Redesigning a nanobody against a Bacteroidota response regulator

The target, a response regulator from Bacteroidota or possibly one domain of it: MSIKTAPSQFIIIDDDPISNLLCRISIKSYFKDSTILTFSFPEQGFEYIASEYSQSSSLLPIILFLDINMPIWSGWDFLEHFEKLRNLKASFKIYIMSSSIDANDVARADANKNVIDYIKKPFNRACLVKISEDYLKESQDSAV

The starting binder, a nanobody of 112 residues: EVQLVESGGGLVQAGGSLRLSCVASGITLSGYKNAWYRQPPGNERDWVATISNMGAGYADSVKGRFTVSRDNAKNTLYLQMNSLEPEDTATYYCWDKEDDIWGQGTLVTVSS

In silico complex, binder last:
């Protein structure tokens, strides 16, 4: 018997504390048993991921919400460093976040193999439903 | 077997134009996200343009000069490059996101 699980592990990287709070509230309301880590400094989020998941594996993919417009390290800078990680023992489903939809930013996000989708902040319920559906669908496709 | 094969590269004078093609076999490009990248000599591979059912987007360095398009009937991705500059000299690669497949590349050299 195989039990399908909803996403349960989330990381939010966003320099705006109000955005972090709103995202956390939305995620927790919809995914009630979730663990949510937030980082206001993308370099700290990167170092956590590189350290934590170079030694320990995660059985389920981790959802990473990544803001684009951050000082010093943009979300694009974060992705550049992330792509260079070699011994990562967990899979990540990365969603790029922005307060507005820009066609070129969407196209740039689509060009990154680690990025699942580009979403507008703040999260609405429809967005979380789609994330949940994509999460379950990809798990089933992996079993094929 | 899934393959992407680029063609259309060559030597062109600055200000000229070239059209690159990327023919896909083993997959259907319709509904997928496809991109062009380029690798200048001695440098890392840089994003150039992406096309999907949601539209197209371009790197700032090529916006207004390059156009990505797709002919689904021919299963072919195109990159129209106009007003070429020496800085556009690179090996150009096509990429399909869904299968994470790259072509072999086609060299574009823009002389001054």
């Amino acid at each position: 018997m195989s039990i399908k699980t909803a996403p349960s592990q989330f990381i939010i990287i966003d320099d705006d504390p109000i955005s972090n709070l709103l995202c956390r509230i939305s995620i927790k309301s919809y995914f009630k048993d979730s663990t949510i880590l937030t980082f206001s400094f993308p370099e700290q989020g990167f170092e956590y991921i590189a350290s934590e998941y170079s030694q320990s594996s995660s059985l389920l993919p981790i959802i990473l919400f990544l803001d684009i417009n951050m000082p010093i390290w943009s979300g694009w800078d974060f992705l550049e460093h992330f792509e260079k990680l070699r011994n990562l023992k967990a899979s990540f489903k990365i969603y790029i976040m922005s307060s507005s939809i820009d066609a070129n930013d969407v196209a740039r996000a689509d060009a990154n193999k680690n990025v699942i989708d580009y979403i507008k902040k703040p999260f609405n319920r429809a967005c979380l439903v789609k994330i949940s559906e994509d999460y379950l669908k990809e798990s089933q496709d992996s079993a094929v | 077997e899934v393959q992407l094969v680029e063609s259309g590269g060559g030597l062109v004078q600055a200000g000229g134009s070239l059209r690159l093609s990327c023919v896909a076999s083993g997959i259907t490009l319709s509904g997928y996200k496809n991109a062009w990248y380029r690798q200048p000599p001695g440098n890392e591979r840089d994003w150039v343009a992406t096309i999907s059912n949601m539209g197209a987007g371009y790197a700032d360095s090529v916006k207004g000069r390059f156009t990505v398009s797709r002919d689904n009937a021919k299963n072919t991705l195109y990159l129209q490059m106009n007003s070429l500059e020496p800085e556009d000299t690179a090996t150009y690669y096509c990429w399909d996101k869904e299968d994470d497949i790259w072509g072999q590349g086609t060299l574009v050299t823009v002389s001054s």

Residues are numbered sequentially along each chain, without an antibody numbering scheme. The site on the target runs from a helix (Ala103 to Ala111) through a loop (Asn112 to Ile116) into a strand (Asp117 and Tyr118). The binder meets the helix with Lys33 of CDR1, Tyr37 and Trp47 of the framework, and Thr50 and Tyr58 of CDR2. Its CDR3 residues Trp95, Lys97 and Asp100 cover the helix end and the loop. All structures and binding effects here are computed and would need confirming by experiment.

Step 1. T50S likely makes the nanobody a much looser binder than the starting design. Thr50 rests against the target's Ala107 and hydrogen-bonds to its backbone, whereas the serine variant cannot be placed reliably. Serine keeps the hydroxyl but lacks the methyl group, which suggests that nonpolar contact matters here.

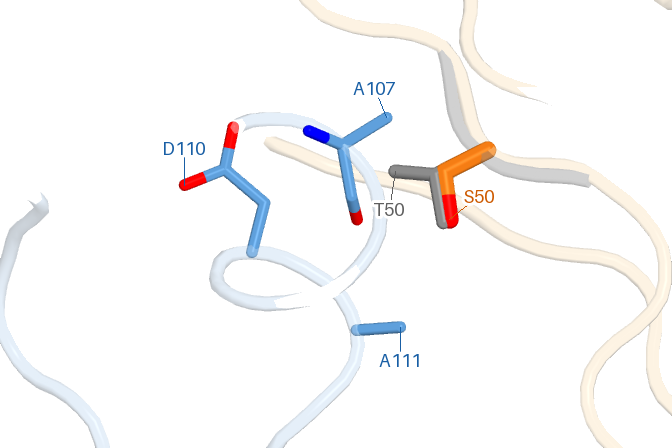
T50S overlaid on the earlier pose, with the old side chain gray, the new one orange, and target residues Ala107, Asp110 and Ala111 blue. These views use one predicted model apiece and draw its polar contacts as dashes; some don't hold up in repeat predictions, and the text doesn't count them.

Step 2. If K33R is introduced, predicted binding improves. Arginine keeps the lysine's packing and salt bridge with the target's Asp110 and adds a hydrogen bond to the backbone of Ile116. Its longer reach and branched tip probably allow it to serve both partners. The change is kept.

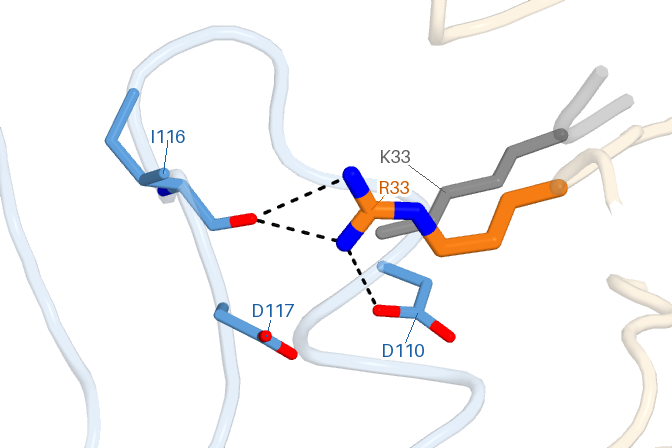
K33R with target residues Asp110, Ile116 and Asp117.

Step 3. Following G57H, the nanobody is expected to bind far more weakly than the best design so far. Gly57, in CDR2, only grazes the target's Asn104 and Ala107. Histidine yields no trustworthy model of the complex, perhaps because a side chain has no room beside the helix.

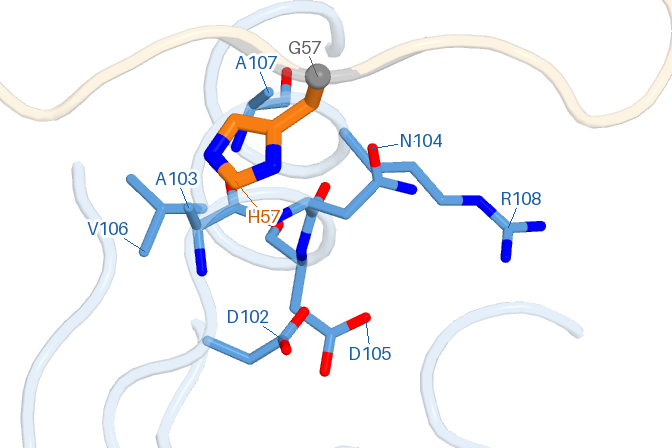
G57H overlaid on the earlier pose, with target residues Asp102 to Arg108.

Step 4. The S52W variant shows greatly reduced binding in the prediction. Ser52, in CDR2, sits just within reach of the target's Asp110. With tryptophan the binding arrangement becomes uncertain, plausibly because the large ring crowds the helix.

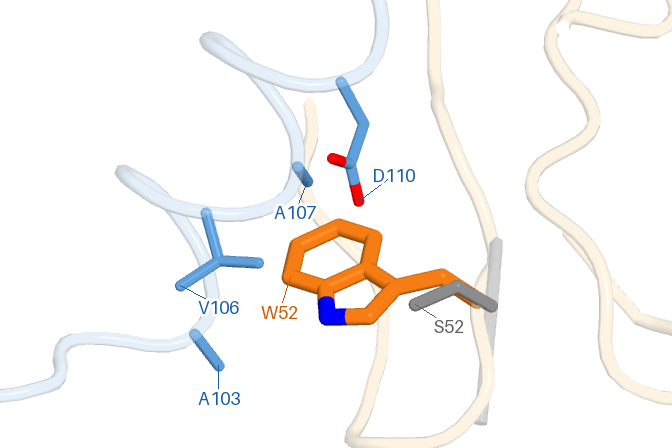
S52W overlaid on the earlier pose, with target residues Ala103, Val106, Ala107 and Asp110.

Step 5. K97Y likely makes a far looser binder. Lys97 lies against the target's Asp110 and hydrogen-bonds to the backbone of Asp110, Asn112 and Val115. The variant has no dependable placement. A charged amino group suits the carbonyl oxygens exposed where a helix ends, and tyrosine probably cannot stand in for it.

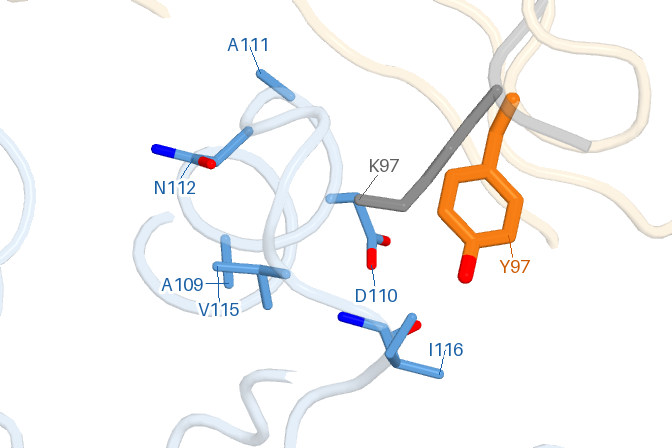
K97Y overlaid on the earlier pose, with target residues including Asp110, Asn112 and Val115.

Step 6. If M54R is introduced, the computed verdict is improvement. Met54, in CDR2, only brushes the target's Val106. Arginine packs against that valine, forms salt bridges with the target's Asp110 and Asp117, and hydrogen-bonds to the backbone of Tyr118. A long, positive side chain appears well matched to this acidic patch, and M54R is carried forward with K33R.

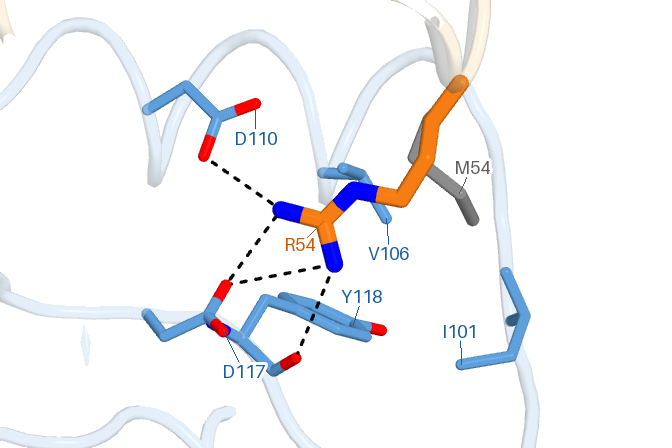
M54R with target residues Ile101, Val106, Asp110, Asp117 and Tyr118.

Step 7. Following N53S, the nanobody is predicted to bind about as strongly as before. Neither asparagine nor serine makes lasting contact with the target from this CDR2 position, so there is probably little to gain or lose. Asn53 stays.

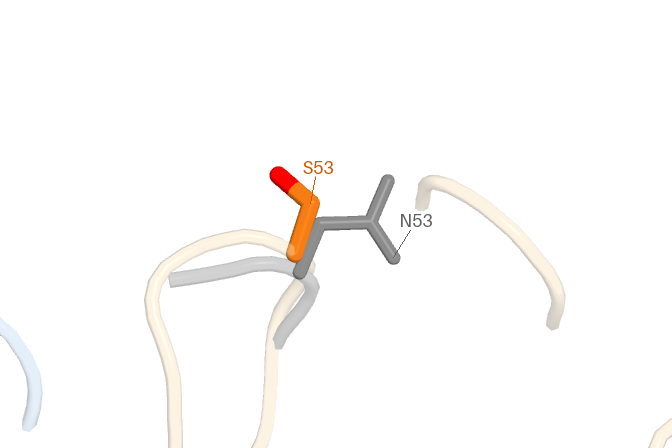
N53S, with no target residue near enough to be drawn.

Step 8. The W95N variant shows sharply reduced modelled binding. Trp95 lies against the target's Ala111 and Lys113, while asparagine holds no stable contact. The binder's Asp100 also loses its packing and salt bridge with that lysine. The broad ring seems to supply a nonpolar surface that a small amide cannot.

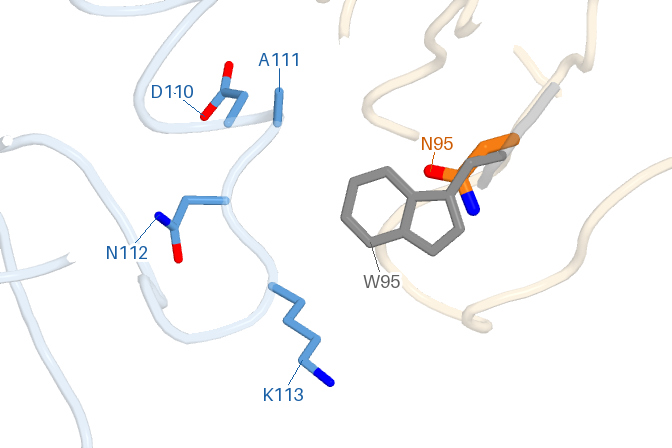
W95N with target residues Asp110 to Lys113.

Step 9. G57Q likely loosens binding greatly. Glycine's light touch on the target's Asn104 and Ala107 again gives way to an uncertain complex. Since flexible glutamine fares like histidine, the position may need glycine's small size or its backbone freedom.

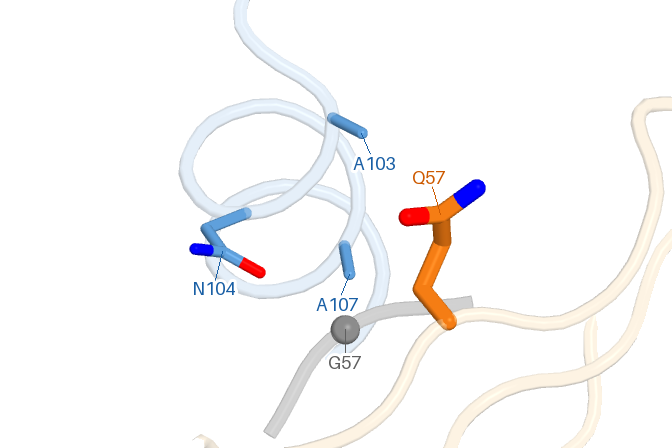
G57Q with target residues Ala103, Asn104 and Ala107.

Step 10. If D100Q is introduced, essentially no change in binding is expected. Asp100 packs and forms a salt bridge with the target's Lys113, which glutamine scarcely reaches. The bridge thus appears dispensable, suggesting that the loss in step 8 comes mainly from removing the tryptophan itself. Asp100 is retained.

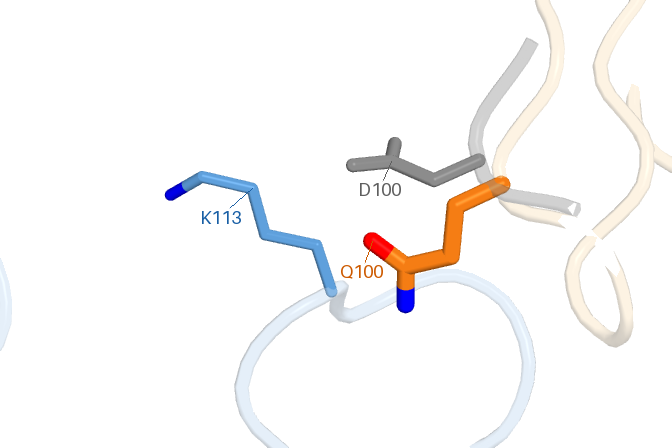
D100Q with target residue Lys113.

Step 11. Following R33H, predicted binding is much weaker. In the best design so far, Arg33 forms salt bridges with the target's Asp110 and Asp117 and a hydrogen bond to the Ile116 backbone. Histidine keeps only the packing against Asp110, probably being too short and mostly uncharged. The binder's Asp100 also stops packing against the target's Lys113.

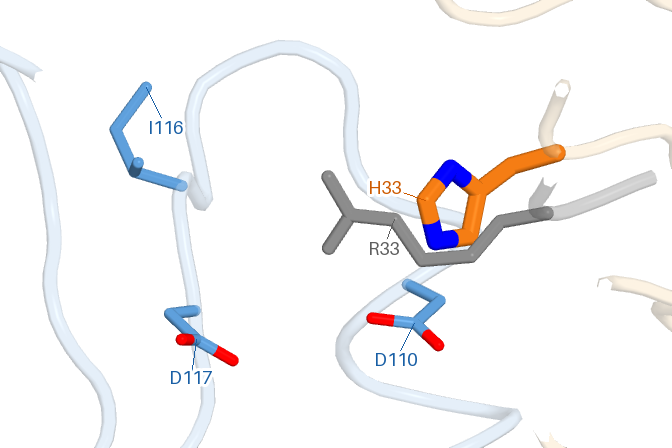
R33H with target residues Asp110, Ile116 and Asp117.

Step 12. The D100R variant shows roughly unchanged computed binding. Arginine gives up the aspartate's contacts with the target's Lys113 and finds no steady partner. Even charge reversal is tolerated, so the position seems to contribute little. The change is not adopted.

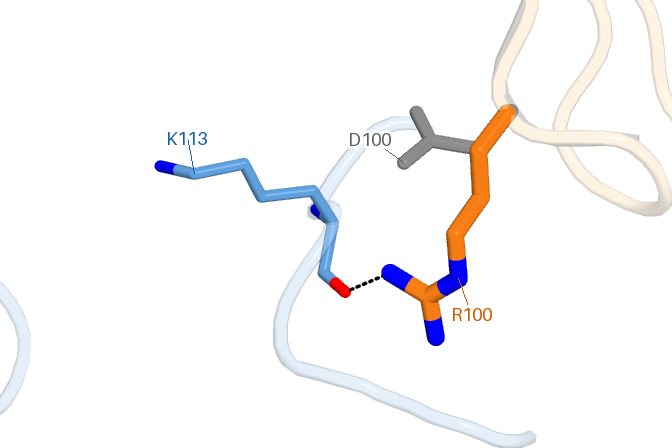
D100R with target residue Lys113.

Step 13. R54Y likely makes a looser binder than the best design so far. Tyrosine maintains none of the arginine's contacts with the target's Val106, Asp110, Asp117 and Tyr118. Like methionine, it is large but neutral, which suggests that bulk cannot replace a charged, hydrogen-bonding tip.

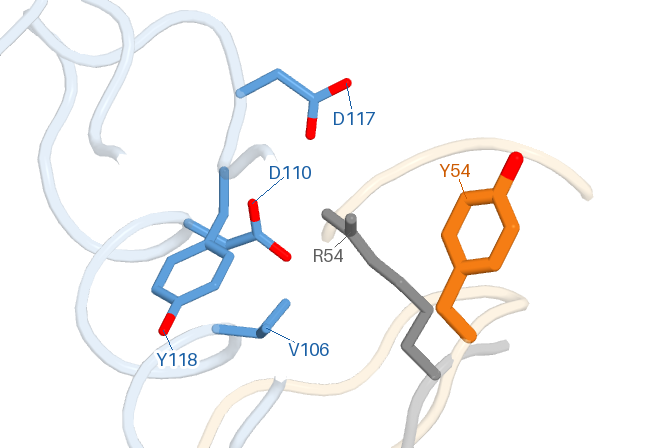
R54Y with target residues Val106, Asp110, Asp117 and Tyr118.

Step 14. If R33S is introduced, the prediction is impaired binding. The arginine's salt bridges and its bond to the target's Ile116 disappear. Serine instead hydrogen-bonds to the backbone of the target's Asp110, and the binder's Ser52 gains a hydrogen bond to the same aspartate. This partial compensation may be why serine costs less than histidine.

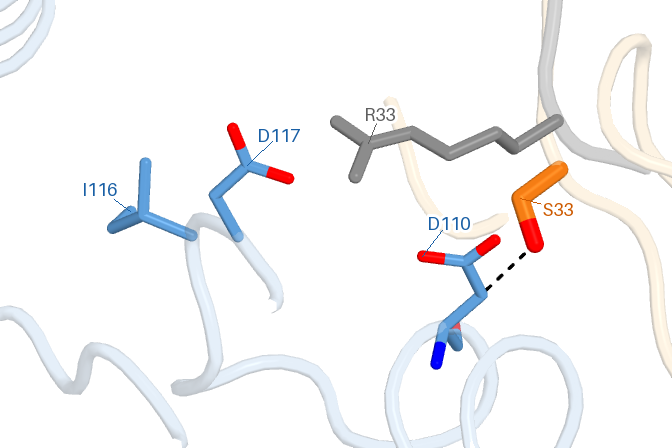
R33S with target residues Asp110, Ile116 and Asp117.

Step 15. Following Y58I, the nanobody is expected to bind more weakly. Tyrosine and isoleucine both hydrogen-bond through their backbone to the target's Asn104, so the contacts do not explain the decline.

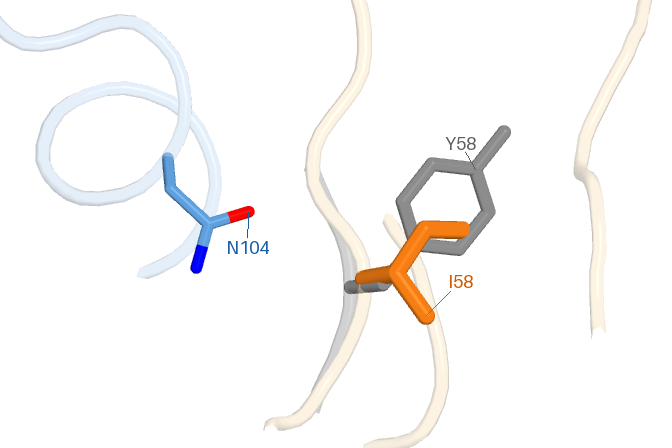
Y58I with target residue Asn104.

Step 16. The S52Y variant shows much poorer predicted binding. Where serine lightly touches the target's Asp110, tyrosine leaves no reliable bound arrangement. Together with the tryptophan result, this points to a space too tight for an aromatic ring.

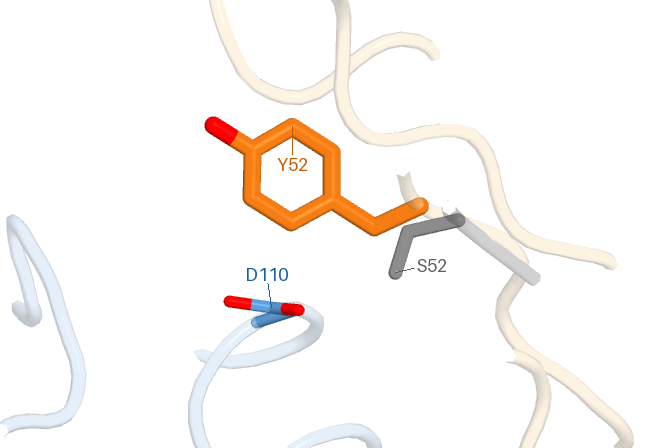
S52Y overlaid on the earlier pose, with target residue Asp110.

Step 17. T50L likely makes a tighter binder. Leucine gives up the threonine's hydrogen bond to the target's Ala107 backbone but extends its packing from Ala107 to Asp110 and Ala111. Elsewhere, the binder's Asp100 no longer packs against the target's Lys113. The trend from serine through threonine to leucine suggests that nonpolar coverage of the helix outweighs the hydrogen bond. The change is kept.

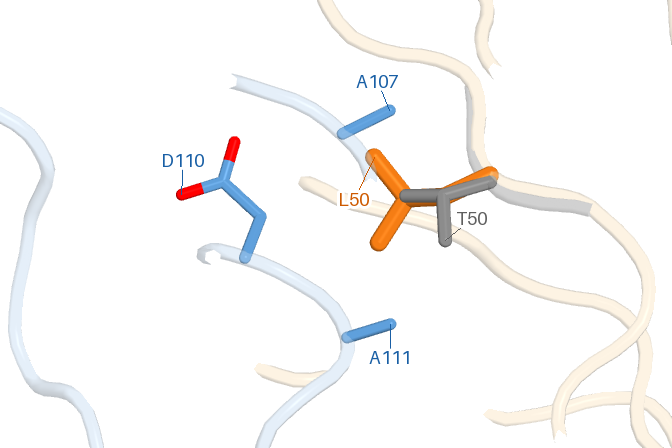
T50L with target residues Ala107, Asp110 and Ala111.

The best design overall combines K33R, T50L and M54R: EVQLVESGGGLVQAGGSLRLSCVASGITLSGYRNAWYRQPPGNERDWVALISNRGAGYADSVKGRFTVSRDNAKNTLYLQMNSLEPEDTATYYCWDKEDDIWGQGTLVTVSS

It is predicted to bind far better than the starting nanobody, although confidence in its modelled interface is only moderate.

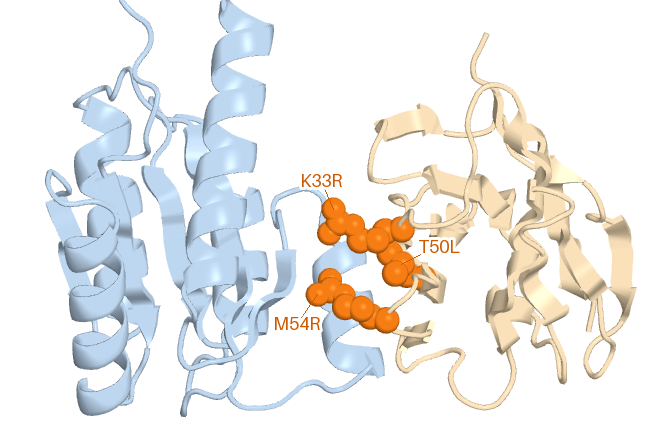
The final complex, with the target pale blue, the binder pale orange, and the side chains changed by K33R, T50L and M54R as orange spheres.

Against this target, the predictions favor long, positive side chains around the acidic patch. Arginines at binder positions 33 and 54 pair with the target's Asp110 and Asp117, while lysine at 97 bonds to the backbone at the helix end. The target's Ala107 and Ala111 call for nonpolar cover, which the binder's Leu50 and Trp95 provide between them. Framework residues Tyr37 and Trp47 also contact this helix, though their importance is untested.

Tyrosine is preferred to isoleucine at binder position 58, whereas positions 53 and 100 tolerate the changes tried. The predictions argue against replacing Gly57, putting an aromatic ring at 52, shrinking the side chain at 50 or 95, or removing the positive charge at 33, 54 or 97.